Scientist: The target is a DUF1836 domain-containing protein from Bacillota, possibly just one domain of it. The binder is a 63-residue miniprotein with two helices.

Target sequence: MGKVEKLRELSDQLKFPDYNGFPDIELYMDQVLDFLSRSKTSLRDDDRLSSAMVNNYIKADVLPRARGKKYSREHLVYLSIILRLKQVLSVKDTGYLIKVSKHRKTDEEFYESFRSMVETCATALSERALNSEEHLPEIAMRLAVESYLCKIASEYIIDNISSYPDDESDKKLSRPDNTENQK

Starting binder: NKDFKSEEEIFEAMLKAFIEKLEELMDELKKGEITSEELFKAITDFISKLMDAFEEALKKLNQ

Predicted starting complex, target first:
């Protein structure tokens, strides 16, 4: 049995459409839920997008409001990213990171940058697994701890973005103060 | 480098080292000594080194 081949097959299941794969028409909620259910955001079937979740993201100002109960390609872009990032980060931190990362980008540029980053990371992970001689429980443990450390690093950077700007275009964006706003 | 008495002590040492490294790297970024790209590489390289040290410490503990 090729454990590496099985891992690669599962990684392929996590790929999501390019920007032009999103319908360029307005959708009702049930159509949004149906469309997004076609791509897995997790290898486990334990987190399905619901209308309550979409409404909560709108209330949290992480997702734009619908226009007359209809959702656009923009909503599909945001939801695709939210559904993946929320598995690692809080909804609040996800929203902030999307806001600062999307600054001065079209929806297409932002989405394709995110998709490319996911694919690059997934490829690098697959290549590490192909070259690993470790026992599967040890591989699982190492990946779990690395994921934990990466989450800590991401949260630490998010907490400090307004304090450590790395380019001039980000000066206009500030992280919401945790003491001022409880989203 | 240290003789640890439990898995908890090893894990705590790992976390402390990681947080200290993050603080150092963010300070370097603020001073312009590294770029955002260099920050990312430094974080990922340090995580790899830290995991190797963590696994080695666990092996010593069980000997």
């Amino acid at each position: 049995m090729g454990k590496v081949e099985k891992l690669r097959e599962l990684s392929d299941q996590l790929k999501f459409p390019d920007y032009n794969g999103f319908p360029d028409i307005e959708l009702y909620m049930d159509q949004v839920l149906d469309f997004l259910s076609r791509s897995k955001t997790s290898l486990r079937d334990d987190d399905r997008l619901s209308s309550a979740m979409v409404n909560n993201y709108i209330k949290a100002d992480v997702l734009p409001r619908a226009r007359g109960k209809k959702y656009s390609r923009e909503h599909l872009v945001y939801l695709s990213i939210i559904l993946r990032l929320k598995q690692v980060l809080s909804v609040k931190d996800t929203g902030y990171l999307i806001k600062v990362s999307k600054h001065r980008k079209t929806d297409e540029e932002f989405y394709e940058s995110f998709r490319s980053m996911v694919e690059t990371c997934a490829t690098a992970l697959s290549e590490r697994a192909l070259n690993s001689e470790e026992h599967l429980p040890e591989i699982a443990m190492r990946l779990a701890v690395e994921s934990y450390l990466c989450k800590i690093a991401s949260e630490y950077i998010i907490d400090n973005i307004s304090s450590y700007p790395d380019d001039e275009s980000d000066k206009k964006l500030s992280r919401p103060d945790n003491t001022e706003n409880q989203k | 480098n240290k003789d640890f008495k439990s898995e908890e002590e090893i894990f705590e040492a790992m976390l402390k080292a990681f947080i200290e490294k993050l603080e150092e790297l963010m300070d370097e970024l603020k001073k312009g000594e590294i770029t955002s790209e260099e920050l990312f590489k430094a974080i990922t390289d340090f995580i790899s080194k830290l995991m190797d040290a963590f696994e080695e410490a666990l092996k010593k503990l069980n000997q």

Where does the binder sit?

Colleague: Along a helical stretch of the target from Glu138 to Asn160, largely hydrophobic but with charged residues at one end. Nearby loops supply Glu134 and Tyr164. Every residue numbered above 63 belongs to the target. All the structures and binding outcomes here come from computation, not measurement.

Scientist: True or false: with asparagine in place of Glu23, alanine in place of Leu39 and valine in place of Ile47, the binder binds less well.

Colleague: True, it is predicted to bind less well. Originally Glu23 rests against the target's Tyr156, Leu39 grazes Ile157, and Ile47 meets Glu146 and Leu149. Smaller side chains may leave gaps, but the variant cannot be placed reliably. The starting design stays.

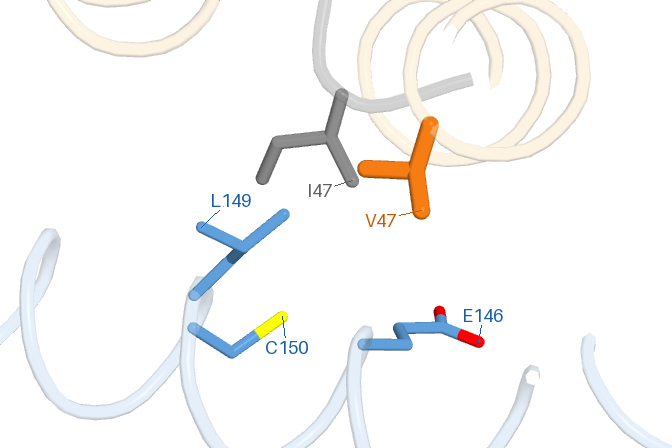
Valine in place of Ile47 near Glu146, Leu149 and Cys150, with the old side chain gray, the new orange and target residues blue. Here and below, any dashes link polar atoms that lie close in one sampled model; some don't hold up in repeat predictions, and the text doesn't count them.

Scientist: How do glutamate in place of Leu15, phenylalanine in place of Leu29 and methionine in place of Glu55 compare with the start?

Colleague: That variant probably outperforms it by far. Glu15 keeps leucine's contact with the target's Tyr148 and adds a hydrogen bond. Met55 gives up a salt bridge to Arg142 but escapes the like charge of Glu134, lying against Glu138, Met141 and Arg142. Phe29 loses the contact with Tyr164. Positions 15 and 55 plausibly explain the gain, and all three edits carry forward.

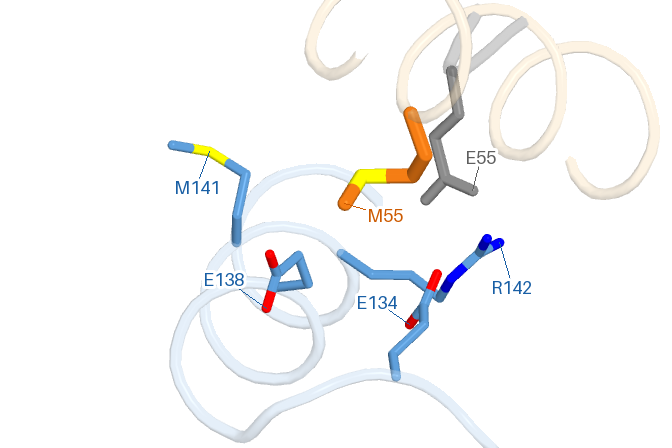
Methionine in place of Glu55, with the target's Glu134, Glu138, Met141 and Arg142.

Scientist: Do glutamine in place of Glu15, arginine in place of Met26 and methionine in place of Phe54 leave binding intact?

Colleague: No, predicted binding suffers badly, and no dependable pose emerges. In the best design so far, Glu15 bonds to Tyr148, Met26 lies across Tyr156, Ile157 and Asn160, and Phe54 covers Val145. Arginine's charge may suit that mostly hydrophobic patch poorly.

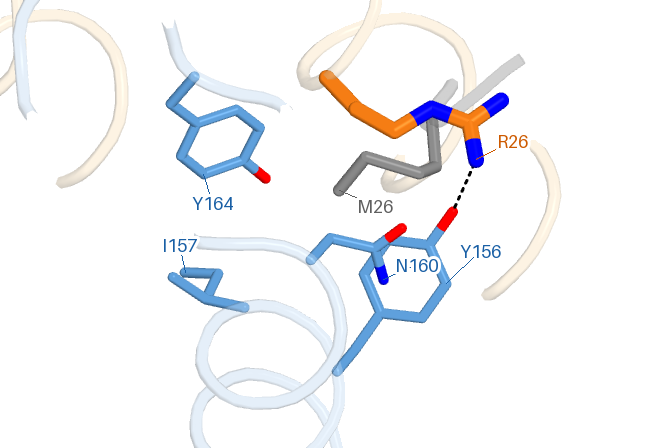
Arginine in place of Met26, with the target's Tyr156, Ile157, Asn160 and Tyr164.

Scientist: Good or bad for binding: leucine in place of Met26, arginine in place of Lys30 and methionine in place of Ile43?

Colleague: Bad, by prediction. Leu26 reaches only Tyr156, and Arg30 loses lysine's hydrogen bond to Asn160. Position 43 stays marginal, while the binder's Ile47 slips off Leu149. Any of these losses could contribute.

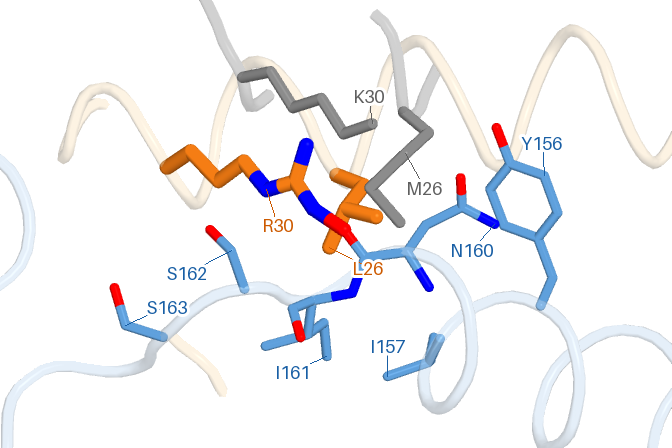
Leucine in place of Met26 and arginine in place of Lys30, near the target's Tyr156, Ile157 and Asn160.

Scientist: Would glycine in place of Glu23, valine in place of Phe29 and tryptophan in place of Ile47 hurt the binder's grip?

Colleague: Yes, the expected grip is much weaker, with no trustworthy pose. Tryptophan may be too bulky where Ile47 fits against Glu146 and Leu149. Glycine also removes the side chain that met Tyr156 and tends to destabilize helices.

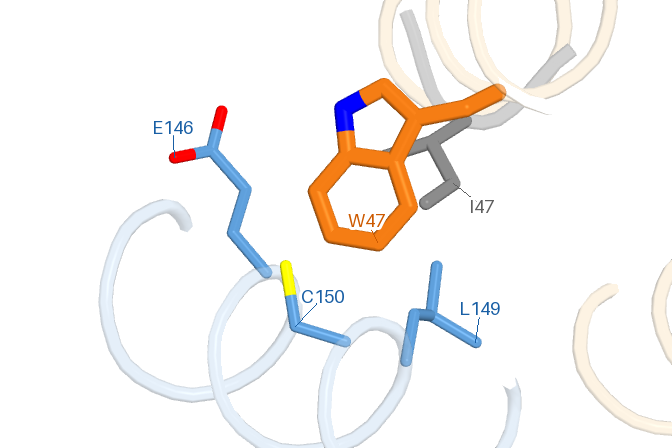
Tryptophan in place of Ile47, with the target's Glu146, Leu149 and Cys150.

Scientist: True or false: alanine in place of Phe18, methionine in place of Leu22 and proline in place of Asp52 weaken binding.

Colleague: True, and severely, in the predictions. The pose is uncertain, but Phe18 normally covers Leu149, Ile152 and Ala153, with Leu22 beside it on Ala153 and Tyr156. Alanine probably hollows out that patch. Proline cannot keep Asp52's salt bridge to Arg142 and may kink the second helix.

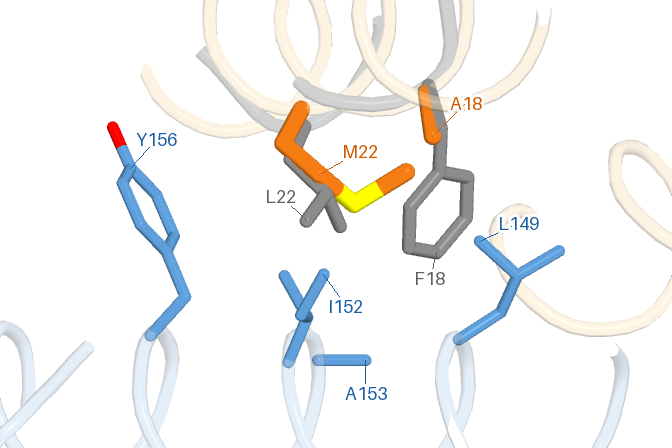
Methionine in place of Leu22 and alanine in place of Phe18, overlaid on the earlier pose near the target's Leu149, Ile152, Ala153 and Tyr156.

Scientist: How do leucine in place of Phe18, leucine in place of Phe29 and tyrosine in place of Asp52 affect things?

Colleague: The variant probably underperforms the best design so far. Leu18 keeps Leu149 and Ile152 but misses Ala153, and Tyr52 forfeits the salt bridge. Leu29 regains Tyr164 and some other contacts appear, apparently without making up the difference.

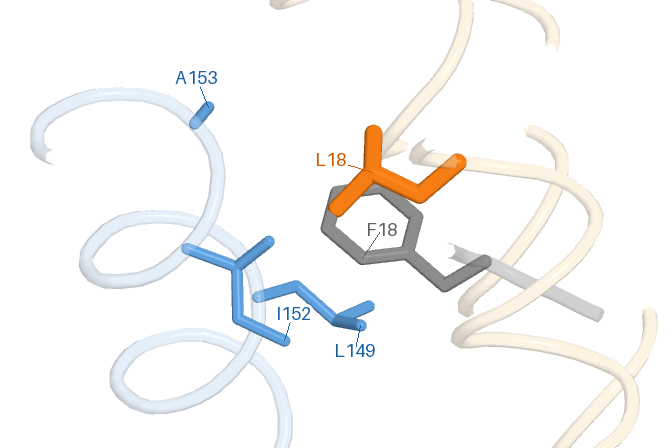
Leucine in place of Phe18, with the target's Leu149, Ile152 and Ala153.

Scientist: Does binding survive lysine in place of Glu15, asparagine in place of Lys30 and aspartate in place of Met55?

Colleague: No, modelled binding falls sharply. Lys15 touches Tyr148 without the hydrogen bond, though Asn30 finds bonds to Ser162 and the backbone of Asn160. Asp55 trades methionine's packing for a salt bridge to Arg142, bringing negative charge back beside Glu134. That bridge seems a poor bargain there.

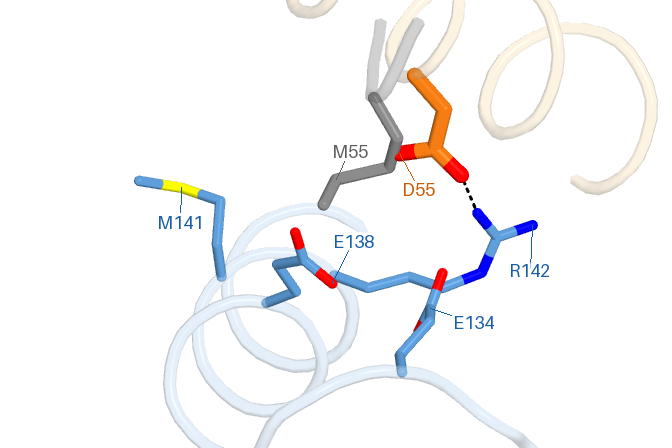
Aspartate in place of Met55, with the target's Glu134, Glu138, Met141 and Arg142.

Scientist: Good or bad: lysine in place of Glu12, leucine in place of Ile19 and alanine in place of Met51?

Colleague: Good, the predictions say. Position 12 stays clear of the target, and Leu19 just brushes Ile152. Ala51 keeps Glu146 but loses Arg142 and Val145. Meanwhile the binder's Ile47, Leu50 and Leu58 gain Cys150, Leu149 and Met141 respectively, so a smaller residue may let the second helix settle closer. No edit is isolated, and all three join the best design so far.

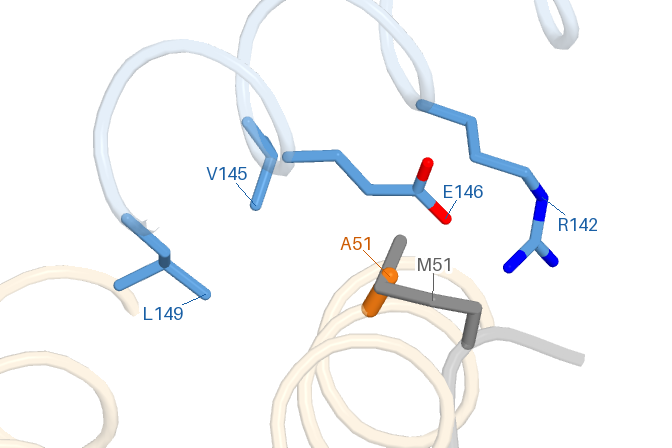
Alanine in place of Met51, with the target's Arg142, Val145, Glu146 and Leu149.

Scientist: Would lysine in place of Glu28, serine in place of Lys31 and arginine in place of Lys59 hurt?

Colleague: No, binding should hold about steady. Positions 28 and 31 make no lasting contact before or after. Arg59 gains a salt bridge to Glu134 but approaches the positive Arg142, and the effects may cancel. These edits are not kept.

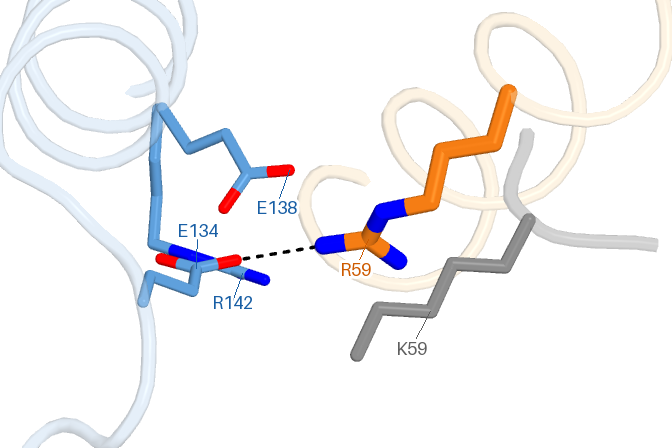
Arginine in place of Lys59, with the target's Glu134, Glu138 and Arg142.

Scientist: True or false: glutamate in place of Gly32, tryptophan in place of Phe54 and glutamine in place of Met55 weaken binding.

Colleague: True, computed binding is far weaker. Glu32 loses the loop's faint touch on Arg175 and Pro176. Trp54 meets Met141 and Val145 as phenylalanine did, but Gln55 exchanges methionine's packing for a hydrogen bond to Glu138's backbone, and Leu58 leaves Met141. This suggests that nonpolar coverage matters here.

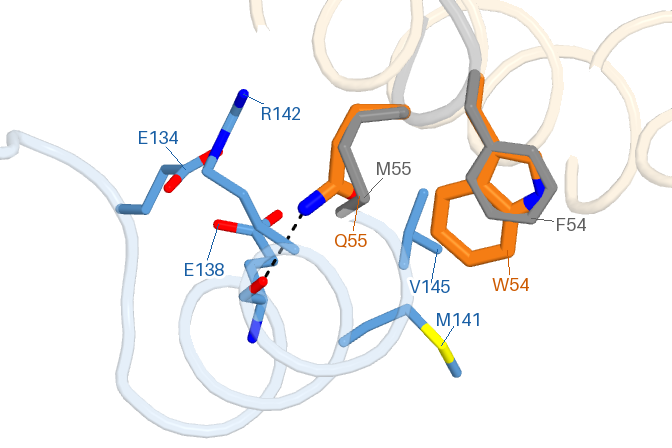
Glutamine in place of Met55 and tryptophan in place of Phe54, near the target's Glu138, Met141, Arg142 and Val145.

Scientist: Evaluate phenylalanine in place of Met14, glutamate in place of Leu22 and lysine in place of Ala51.

Colleague: They probably fall far short of the best design so far, and the pose is unresolved. Glutamate would put charge where Leu22 meets Ala153 and Tyr156. The other edits could crowd Met14's spot on Val145 and Leu149, and Ala51's beside Glu146.

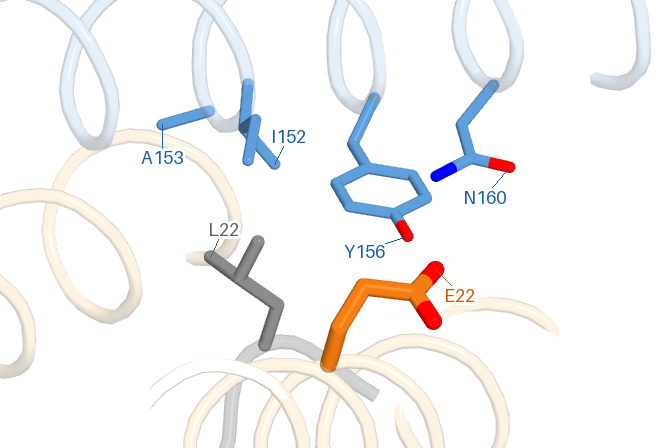
Glutamate in place of Leu22, with the target's Ile152, Ala153, Tyr156 and Asn160.

Scientist: Do tyrosine in place of Phe11, valine in place of Met14 and glutamate in place of Asp52 preserve binding?

Colleague: No, they are predicted to impair it. Tyr11 loses Tyr148, and the shorter Val14 holds Leu149 but misses Val145. Glu52 retains the bridge to Arg142, so lost packing along the first helix is the likelier cause.

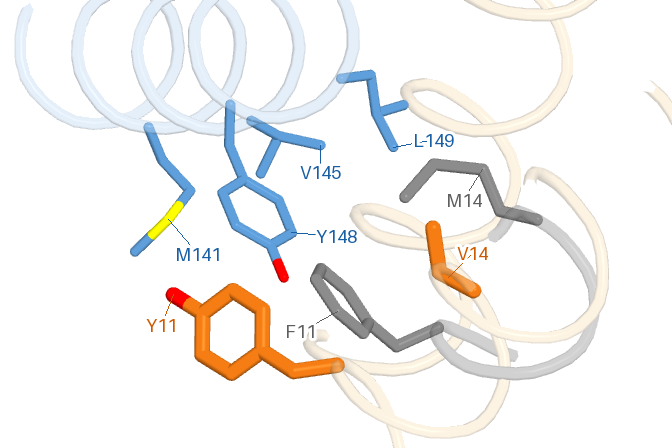
Valine in place of Met14 and tyrosine in place of Phe11, near the target's Val145, Tyr148 and Leu149.

Scientist: Good or bad: isoleucine in place of Met26, glutamine in place of Ser48 and valine in place of Leu50?

Colleague: Neither, as modelled, so the best design so far stands. Val50 still meets Leu149, and position 48 remains peripheral. Ile26 keeps only Tyr156, as leucine did, so methionine's extra reach appears dispensable.

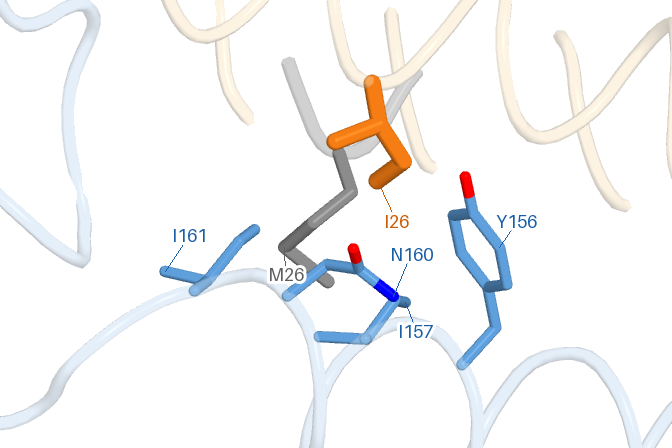
Isoleucine in place of Met26, with the target's Tyr156, Ile157, Asn160 and Ile161.

Scientist: Would leucine in place of Glu15, tyrosine in place of Phe29 and threonine in place of Ile34 loosen the grip?

Colleague: Yes, it is expected to weaken. Leu15 only skims Tyr148 and Ile152 and cannot make glutamate's hydrogen bond. Tyr29 loses a faint touch on Tyr164, and position 34 stays off the target. That points toward Glu15, without isolating it.

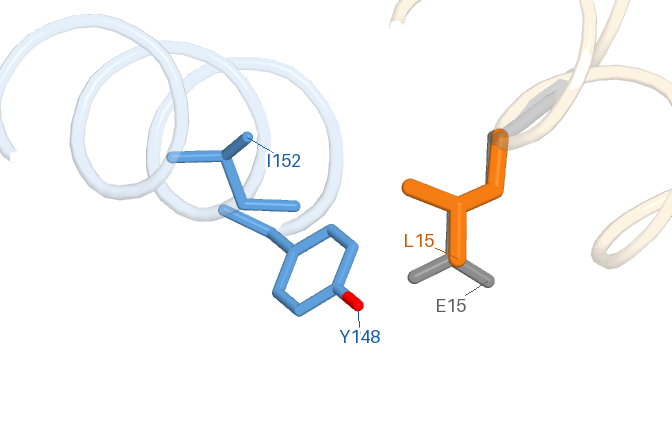
Leucine in place of Glu15, with the target's Tyr148 and Ile152.

Scientist: True or false: tryptophan in place of Glu15, histidine in place of Glu33 and tyrosine in place of Ile34 reduce binding.

Colleague: True, predicted binding drops steeply, with no reliable placement. Tryptophan is much bulkier than Glu15 and cannot accept a hydrogen bond from Tyr148 as a carboxylate can. The other two positions were not contacting the target, though their edits could disturb the binder's loop.

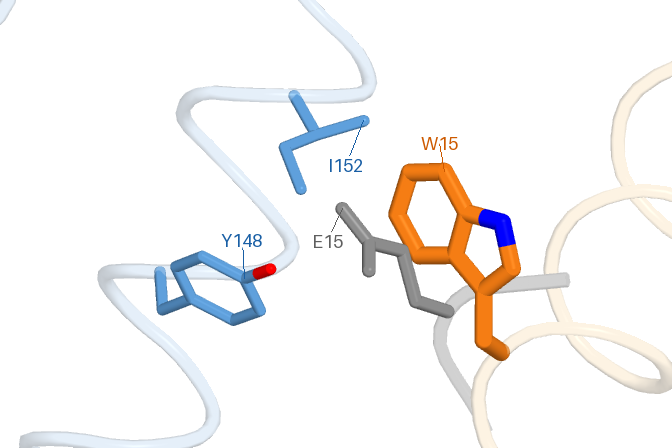
Tryptophan in place of Glu15, with the target's Tyr148 and Ile152.

Scientist: How do asparagine in place of Glu7, asparagine in place of Phe18 and arginine in place of Lys30 compare?

Colleague: They probably underperform the best design so far. Position 7 remains out of contact. The small, polar Asn18 keeps only Leu149, while Arg30 loses lysine's hold on Asn160 and Tyr164. Both changes plausibly cost binding.

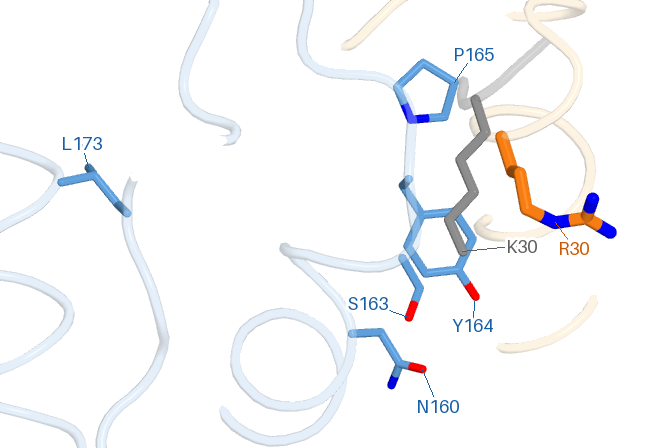
Arginine in place of Lys30, near the target's Asn160, Ser163 and Tyr164.

Scientist: Is binding intact with tryptophan in place of each of Phe18, Glu23 and Asp52?

Colleague: No, the prediction is weaker binding. Trp18 keeps phenylalanine's contacts and adds a hydrogen bond to Leu149's backbone, while position 23 still only grazes Tyr156. But Trp52 loses the bridge to Arg142, and the binder's Phe54 and Leu58 leave Met141. Those losses may outweigh the new bond.

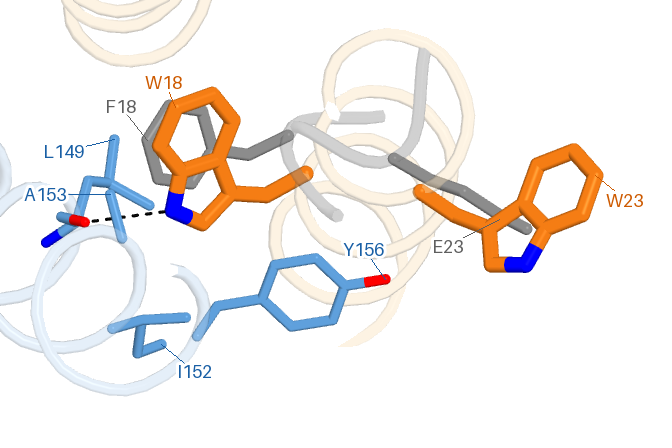
Tryptophan in place of Phe18 and of Glu23, near the target's Leu149, Ile152, Ala153 and Tyr156.

Scientist: Which design comes out best overall?

Colleague: The one carrying Lys12, Glu15, Leu19, Phe29, Ala51 and Met55. It is predicted to bind far better than the start, with a confidently modelled interface.

Final binder: NKDFKSEEEIFKAMEKAFLEKLEELMDEFKKGEITSEELFKAITDFISKLADAFMEALKKLNQ

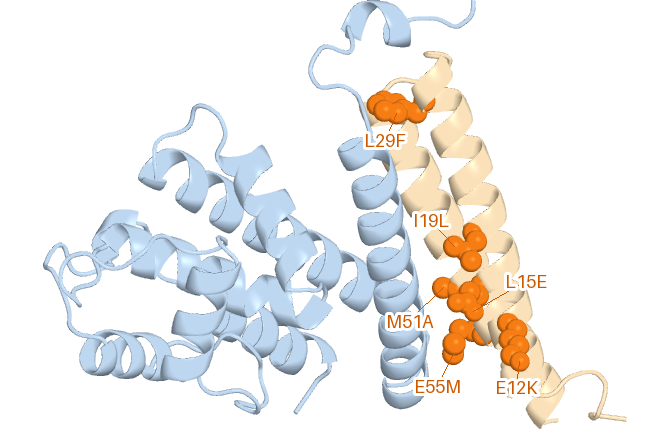
The final complex, with the target pale blue, the binder pale orange and side chains that differ from the start as orange spheres.

Scientist: So what does this target want from a binder?

Colleague: The edits came in groups, so individual preferences are inferences. The predictions favor a continuous hydrophobic face: Phe11, Met14, Phe18 and Leu22 along the target's Val145 to Tyr156, with methionine or isoleucine at 26. On the second helix, they favor Ile47 and a modest hydrophobic residue at 50 against Leu149, a small residue at 51, and Phe54, Met55 and Leu58 around Met141.

The favored polar contacts are Glu15 with Tyr148, Lys30 with Asn160, and an acid at 52 with Arg142. The predictions argue against charge at 22 or 26, an acid or other polar residue at 55, shrinking Phe18, a bulky residue at 47, and glycine or proline within the helices.